The target was TD and POZ domain-containing protein 1 from Araneoidea, or possibly one domain of it: MLQFMYTADHRDLRWNSACQLYEAADKYEILSLKKICSSFLVSDLSVTNACELLDLFDMHQDADEKQVVQNFILKRDAEVFNSEEWKRFIETNTKLAADTMVLKYKK

The starting binder was a nanobody: QVQLQESGGGLVQPGGSLRLSCAASGFTDDTFNMRWYRQAPGEEREFVAFIITLTDTTNYADSVKGRFTISRDNGKNTLYLQMNSLKPEDTAVYFCVAIERGFYTSWGQGTQVTVSS

The two are predicted to dock like this:
Amino acid sequence: MLQFMYTADHRDLRWNSACQLYEAADKYEILSLKKICSSFLVSDLSVTNACELLDLFDMHQDADEKQVVQNFILKRDAEVFNSEEWKRFIETNTKLAADTMVLKYKK
Amino acid sequence: QVQLQESGGGLVQPGGSLRLSCAASGFTDDTFNMRWYRQAPGEEREFVAFIITLTDTTNYADSVKGRFTISRDNGKNTLYLQMNSLKPEDTAVYFCVAIERGFYTSWGQGTQVTVSS
């Protein structure tokens, strides 16, 4: 099977499944399942998926997990803020991006 | 390569209605979200509405809440914006945007909505 050159294909399937279960758990108010799904997504948190997770948790009003992602972004700010993902995120999520960046200077 | 085609814009009098459509194609299923934005001349793009595809939860900018309704058709990648009680300040180019894994964004070319007496 030389057609798989991308470990990302398996990663994407598990990621998409976790996002779908997270959304279903949120819709049907199954809090334990929602937490299991969000914990899985957070365990895979990286510079390349931080914008996706921030958007997901903001749309579903998950303040605790949103804060976890924001803290990661601030800890890795040089990499995140210089990424193409962040540039596109600013264009679509301008207020959320600004609110996140301001957290860097809250003291 | 996501392709977005907006339609339904035009000239309408204050108090009138329009229905915008955005058809999306050319992307992988299941992982995208679609939203409406608008841009008036000389202004920055502003958020109008989104719908969470898997839950159908909607969100609106305060300036359009109660007047605009976002929806999508069953089993199709088509997003709608029903705009009622239109005001001159709703005059703008309206854009559909699709967001995919890796936070890849695609913007349509936009459709002009003009509200004038």

The site was largely helical and rich in charged residues. Numbering runs sequentially along each chain, with no antibody scheme. In the binder's CDR3, F103 lay against target C51, E52, D55, R88 and F89, while R101 formed salt bridges with target D12 and E52. R35 in CDR1 paired with target D55, and CDR2 covered target Q20, E23, K27, M59 and H60. Framework residues Y37 and W107 met the target around T92. All structures and binding outcomes here came from prediction, and none was measured.

Following T55N, the first candidate was predicted to bind much more weakly than the start. This CDR2 threonine had rested against target K27, and with asparagine the binder could not be placed reliably. Asparagine is more polar and lacks threonine's methyl group, so it may have been a poor partner for the lysine's hydrocarbon stem.

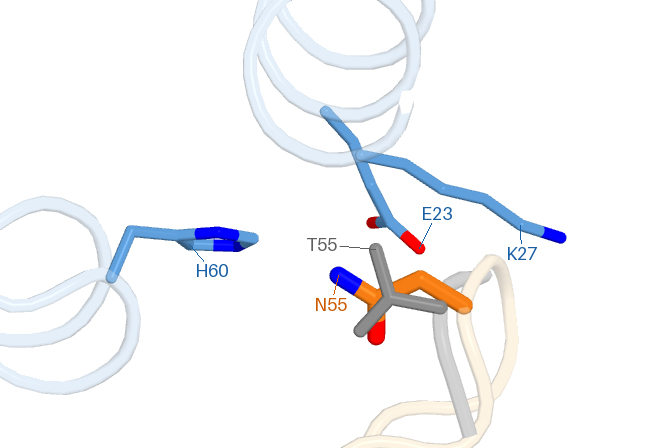
T55N on the earlier pose near target E23, K27 and H60, with the old side chain gray, the new one orange and target residues blue. In every panel, a dashed line is a polar contact in that particular model; the text counts only contacts that most of the models share.

Scoring of D30Y placed it about level with the running best, which remained the start. The CDR1 aspartate had only grazed target Q20, and tyrosine made no lasting contact, so the larger ring apparently found nothing to lie against.

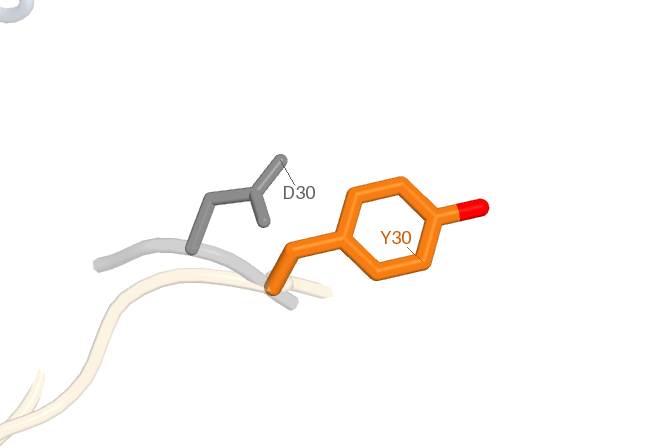
D30Y, with the old binder laid onto the new pose.

The next candidate modeled was F103H, and it appeared to impair binding severely. F103 had sat among target C51, E52, D55, R88 and F89, with its backbone hydrogen-bonded to R88. The mutant had no dependable pose. Histidine is also aromatic, but it was probably too small or too polar for that space.

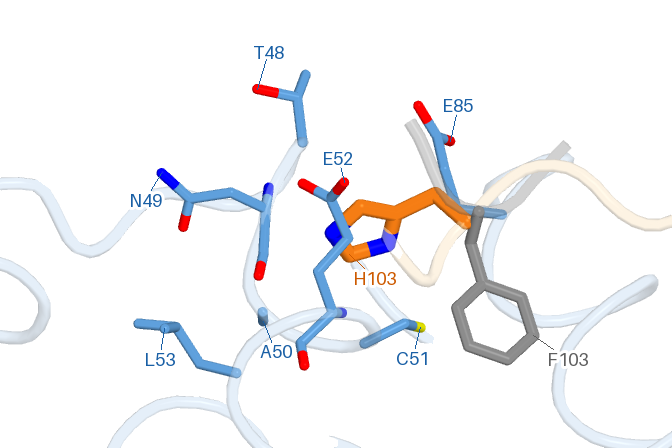
F103H on the earlier pose, with target residues including T48, C51, E52 and E85.

If Y104F were made, binding would probably be badly compromised. Y104 in CDR3 had leaned on target R88, and removing only its hydroxyl left the binder's placement uncertain. The contacts did not explain so large a loss.

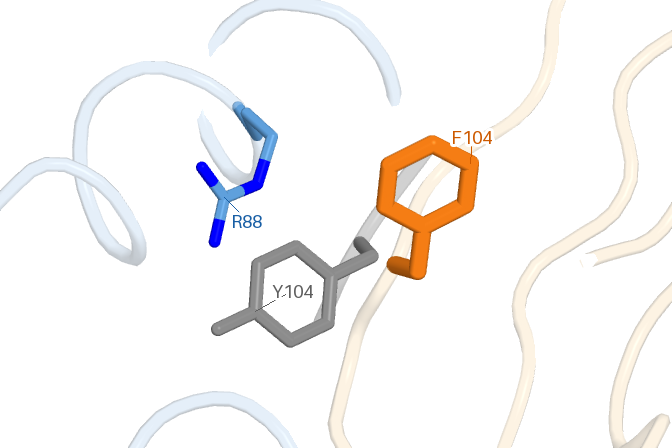
Y104F on the earlier pose, beside target R88.

Following N33L, L54P and E100F together, predicted binding was far weaker. Binder L54 had lain against target Q20 and E23, whereas binder N33 and E100 had only brushed target M59 and E52, respectively. No clear pose emerged, and with all three loops altered, no single mutation could be blamed.

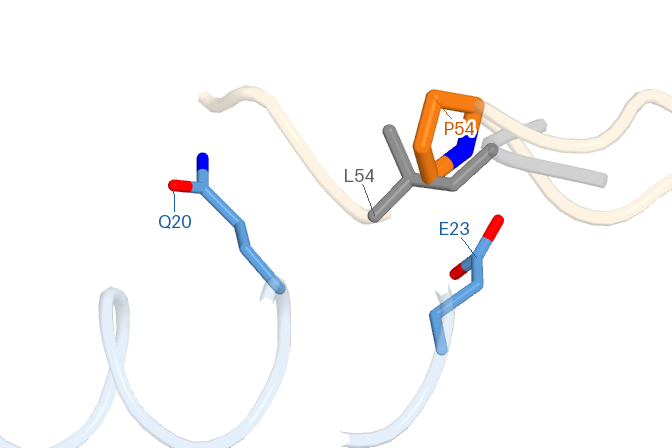
L54P on the earlier pose, near target Q20 and E23.

Scoring of L54I placed it far below the running best. Leucine's contacts with target Q20 and E23 gave way to an ill-defined complex. Isoleucine has the same size but branches closer to the backbone, which suggested that shape mattered at this CDR2 position.

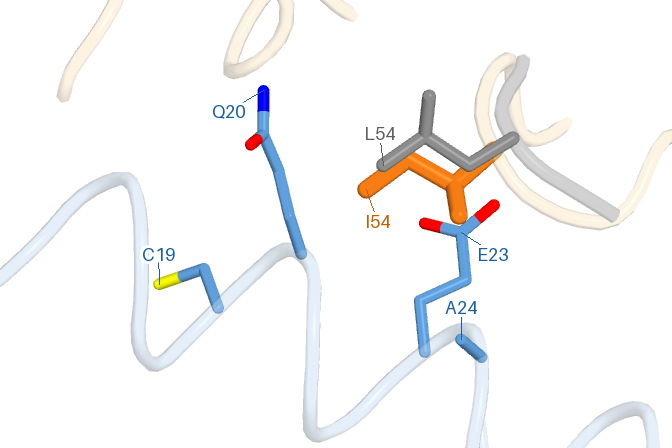
L54I on the earlier pose, near target C19, Q20, E23 and A24.

When D30S was modeled, it appeared to enhance binding, and this candidate became the running best. Serine made no persistent contact where aspartate had skimmed target Q20, so its own contacts did not explain the gain. Losing the charge was unlikely to be the whole reason, since tyrosine had lost it too. A small residue may have suited the conformation of CDR1.

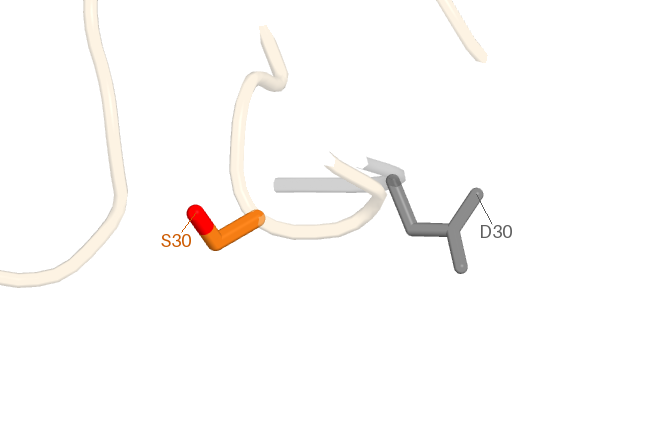
D30S, with the old binder laid onto the new pose.

If T57R were added to the D30S design, binding would probably be greatly compromised. T57 in CDR2 had hardly reached target K27, while arginine formed a salt bridge with target D26 and a hydrogen bond to target H60. These favorable-looking contacts did not account for the drop.

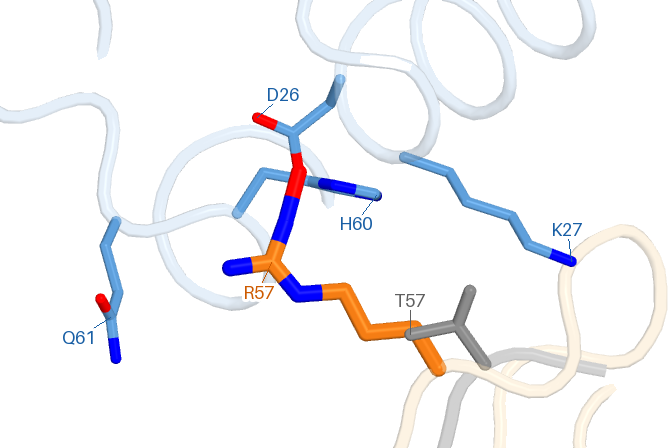
T57R with target D26, K27, H60 and Q61.

Following N33M, R35N and Y104Q, the binder was expected to bind much more weakly. In the running best, N33 lay on target M59, Y104 lay on target R88, and R35 paired with target D55 while hydrogen-bonding to target N93. The candidate had no reliable pose. A short, neutral asparagine cannot replace arginine in a salt bridge, although the other mutations may also have contributed.

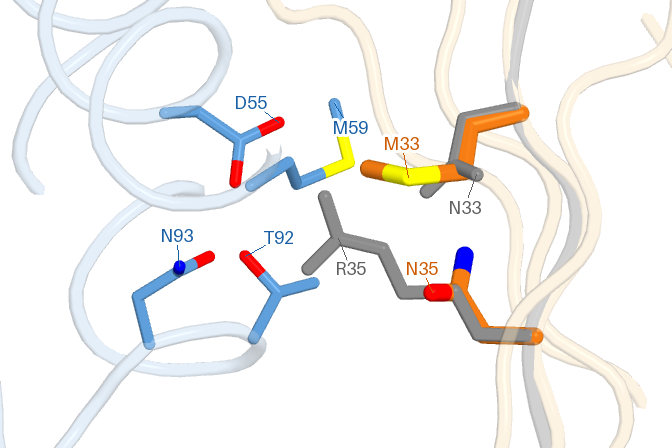
R35N and N33M on the earlier pose, near target D55, M59, T92 and N93.

Scoring of R101N, G102T and T105I together put them far below the running best. Binder G102 had made a backbone hydrogen bond to target E52 and binder T105 had rested on target R88, while R101 touched the target only lightly in that design. No convincing complex formed in the prediction. Giving the glycine a side chain might have distorted CDR3, but that mutation was not tested alone.

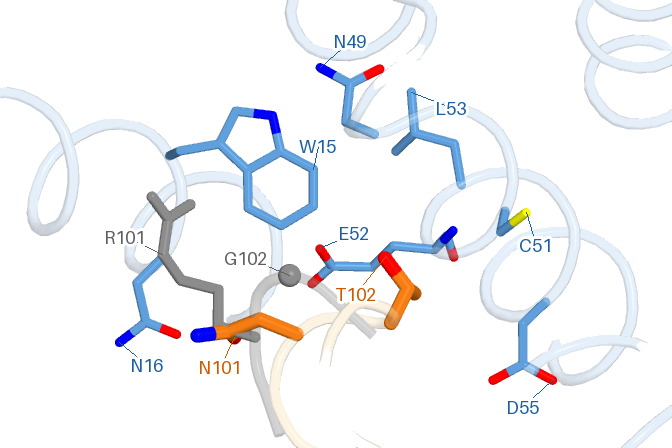
G102T and R101N on the earlier pose, with target residues including W15, N16 and E52.

Modeled next was Y104R, which appeared to enhance binding and joined D30S in the running best. Arginine only brushed target R88, where tyrosine had lain against it. Elsewhere, binder R101 settled against target E52 and binder W107 gained a hydrogen bond to target E91, while binder I52 and T55 lost their packing with target H60 and E23, respectively. The benefit may have come from this rearrangement, or from added positive charge near an acidic surface.

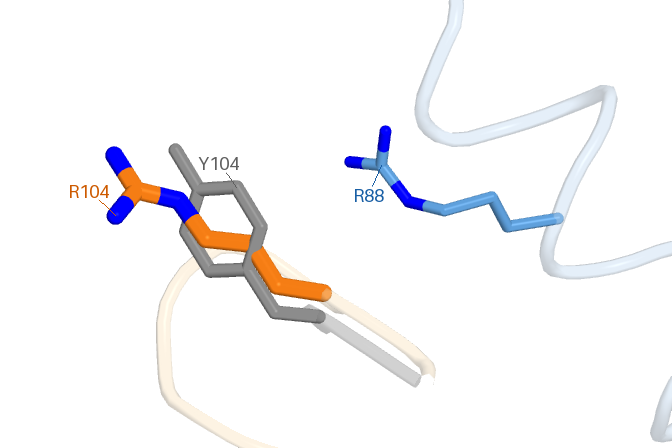
Y104R beside target R88.

If R35V, V97I and G102M were introduced, binding would probably suffer heavily. Binder R35 had paired with target D55, the backbone of binder G102 had hydrogen-bonded to target E52 and R88, and binder V97 had scarcely met target T92. The candidate could not be positioned with confidence. A lost salt bridge and crowding at the glycine were both plausible causes.

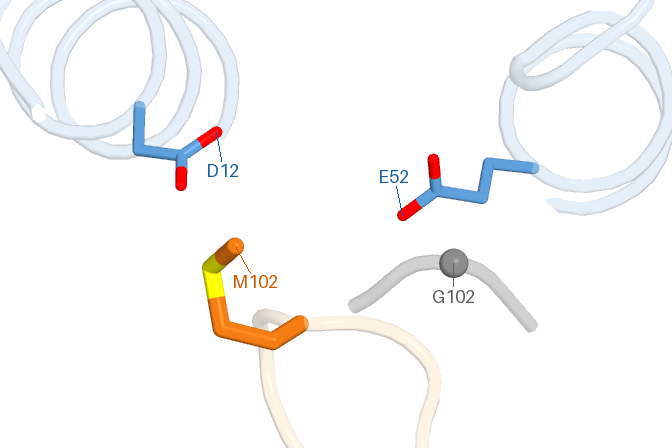
G102M on the earlier pose, near target D12 and E52.

Following R35S, I52L and R104D, computed binding was far weaker. The original residues had, in that order, formed the salt bridge to target D55, rested on target E23 and grazed target R88. The new pose was unresolved. Removing two positive charges and adding a negative one probably suited this acidic site poorly, though the individual effects could not be separated.

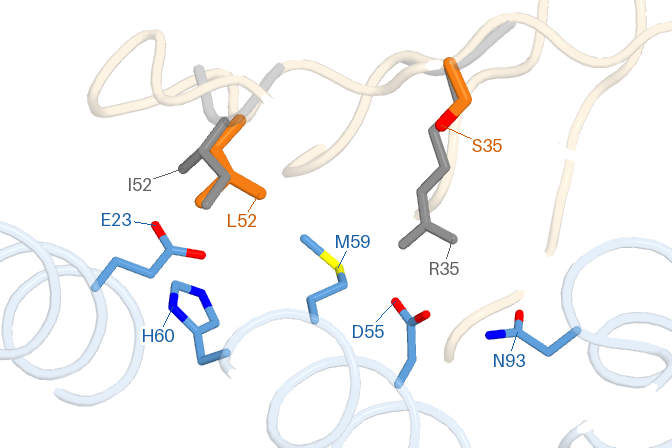
I52L and R35S on the earlier pose, near target E23, D55, M59, H60 and N93.

Scoring of F32L, L54P and T57R together placed them above the running best, and all three were carried forward. Binder position 32 had no stable target contact before or after. P54 lay against target Q20 and E23, where leucine in the preceding design had packed only against Q20. R57 turned threonine's glancing contact with target K27 into close packing and formed salt bridges with target E23 and D26. Binder T55 also gained packing and a hydrogen bond with target E23.

T57R alone had fared badly, as had a different combination containing L54P. Proline may have shaped CDR2 so that the arginine could reach both acids, but F32L and the inherited Y104R could also have mattered, so the gain belonged to the combination.

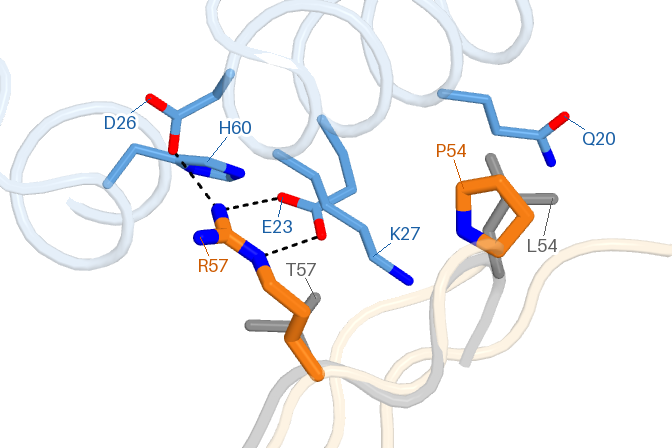
T57R and L54P with target Q20, E23, D26, K27 and H60.

In the model, D29T appeared to leave binding essentially unaffected, and it was not kept. The CDR1 aspartate had hydrogen-bonded to target N16, whereas threonine held no regular contact. That bond seemed to contribute little.

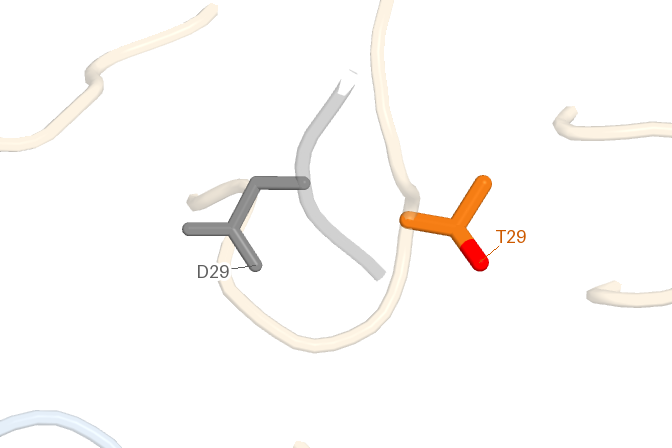
D29T, with the old binder laid onto the new pose.

If T55W, R101L and F103L were made, binding would probably be severely compromised. Binder T55 had fitted against target E23, A24 and K27, binder R101 had paired with target D12 and E52, and binder F103 had occupied its place by target C51 and F89. No trustworthy pose remained. Tryptophan's bulk, the missing charge and the loss of the phenyl ring were each possible causes.

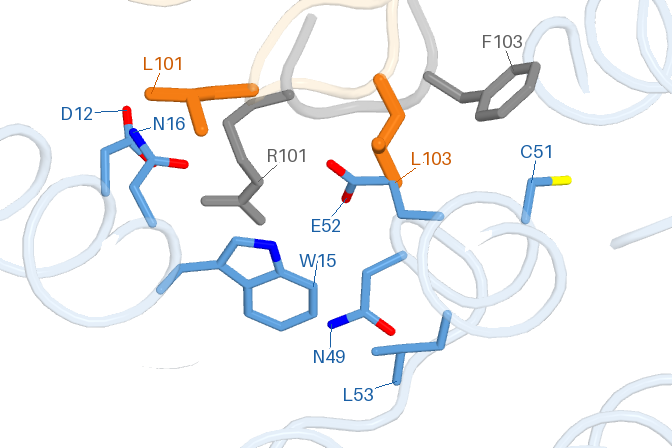
F103L and R101L on the earlier pose, with target residues including D12, W15, C51 and E52.

Following T31I, P54I and R101W, the binder was predicted to bind far more weakly, and in a different pose. Binder T31 had lightly touched target N16 and Q20, but I31 made no sustained contact. Binder position 54 left target Q20 and E23 and merely grazed target I30. In place of arginine's salt bridges to target D12 and E52, W101 only brushed target I36. Losing those charge pairs may have helped dislodge the binder, and the larger hydrophobic residues found little in exchange.

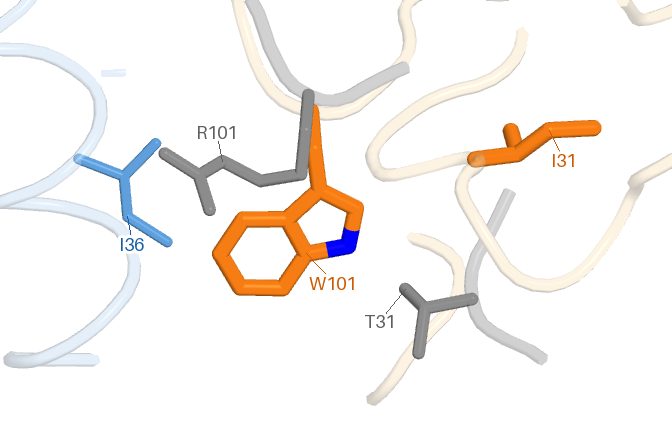
R101W and T31I near target I36, with the old binder laid onto the new pose.

The best design overall carried D30S, F32L, L54P, T57R and Y104R. Its interface was modeled with confidence, and it was predicted to bind far better than the start. Its sequence was: QVQLQESGGGLVQPGGSLRLSCAASGFTDSTLNMRWYRQAPGEEREFVAFIITPTDRTNYADSVKGRFTISRDNGKNTLYLQMNSLKPEDTAVYFCVAIERGFRTSWGQGTQVTVSS

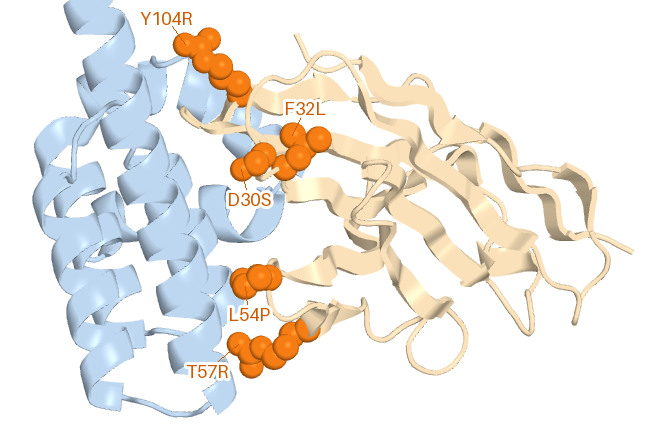
The final complex, with the target pale blue, the binder pale orange and the side chains that differ from the start as orange spheres.

The predictions favored a binder that met the target's acids with arginines: R35 for target D55, R101 for target D12 and E52, and R57 for target E23 and D26, the last only alongside the other retained mutations. In CDR3 they favored keeping glycine at 102 for its backbone hydrogen bonds and phenylalanine at 103 for its broad packing, with arginine at 104. In CDR2 they favored compact residues against target Q20 to K27, namely threonine at 55 and, in the final combination, proline at 54. Binder Y37, F50 and W107 supplied aromatic contacts but were never varied. Binder positions 29 and 30 were more tolerant, with serine preferred at 30.

The predictions argued against isoleucine at binder position 54, asparagine at 55, histidine at 103 and phenylalanine at 104. Every candidate that replaced binder R35, R101 or G102 also fared much worse, although each carried other mutations as well.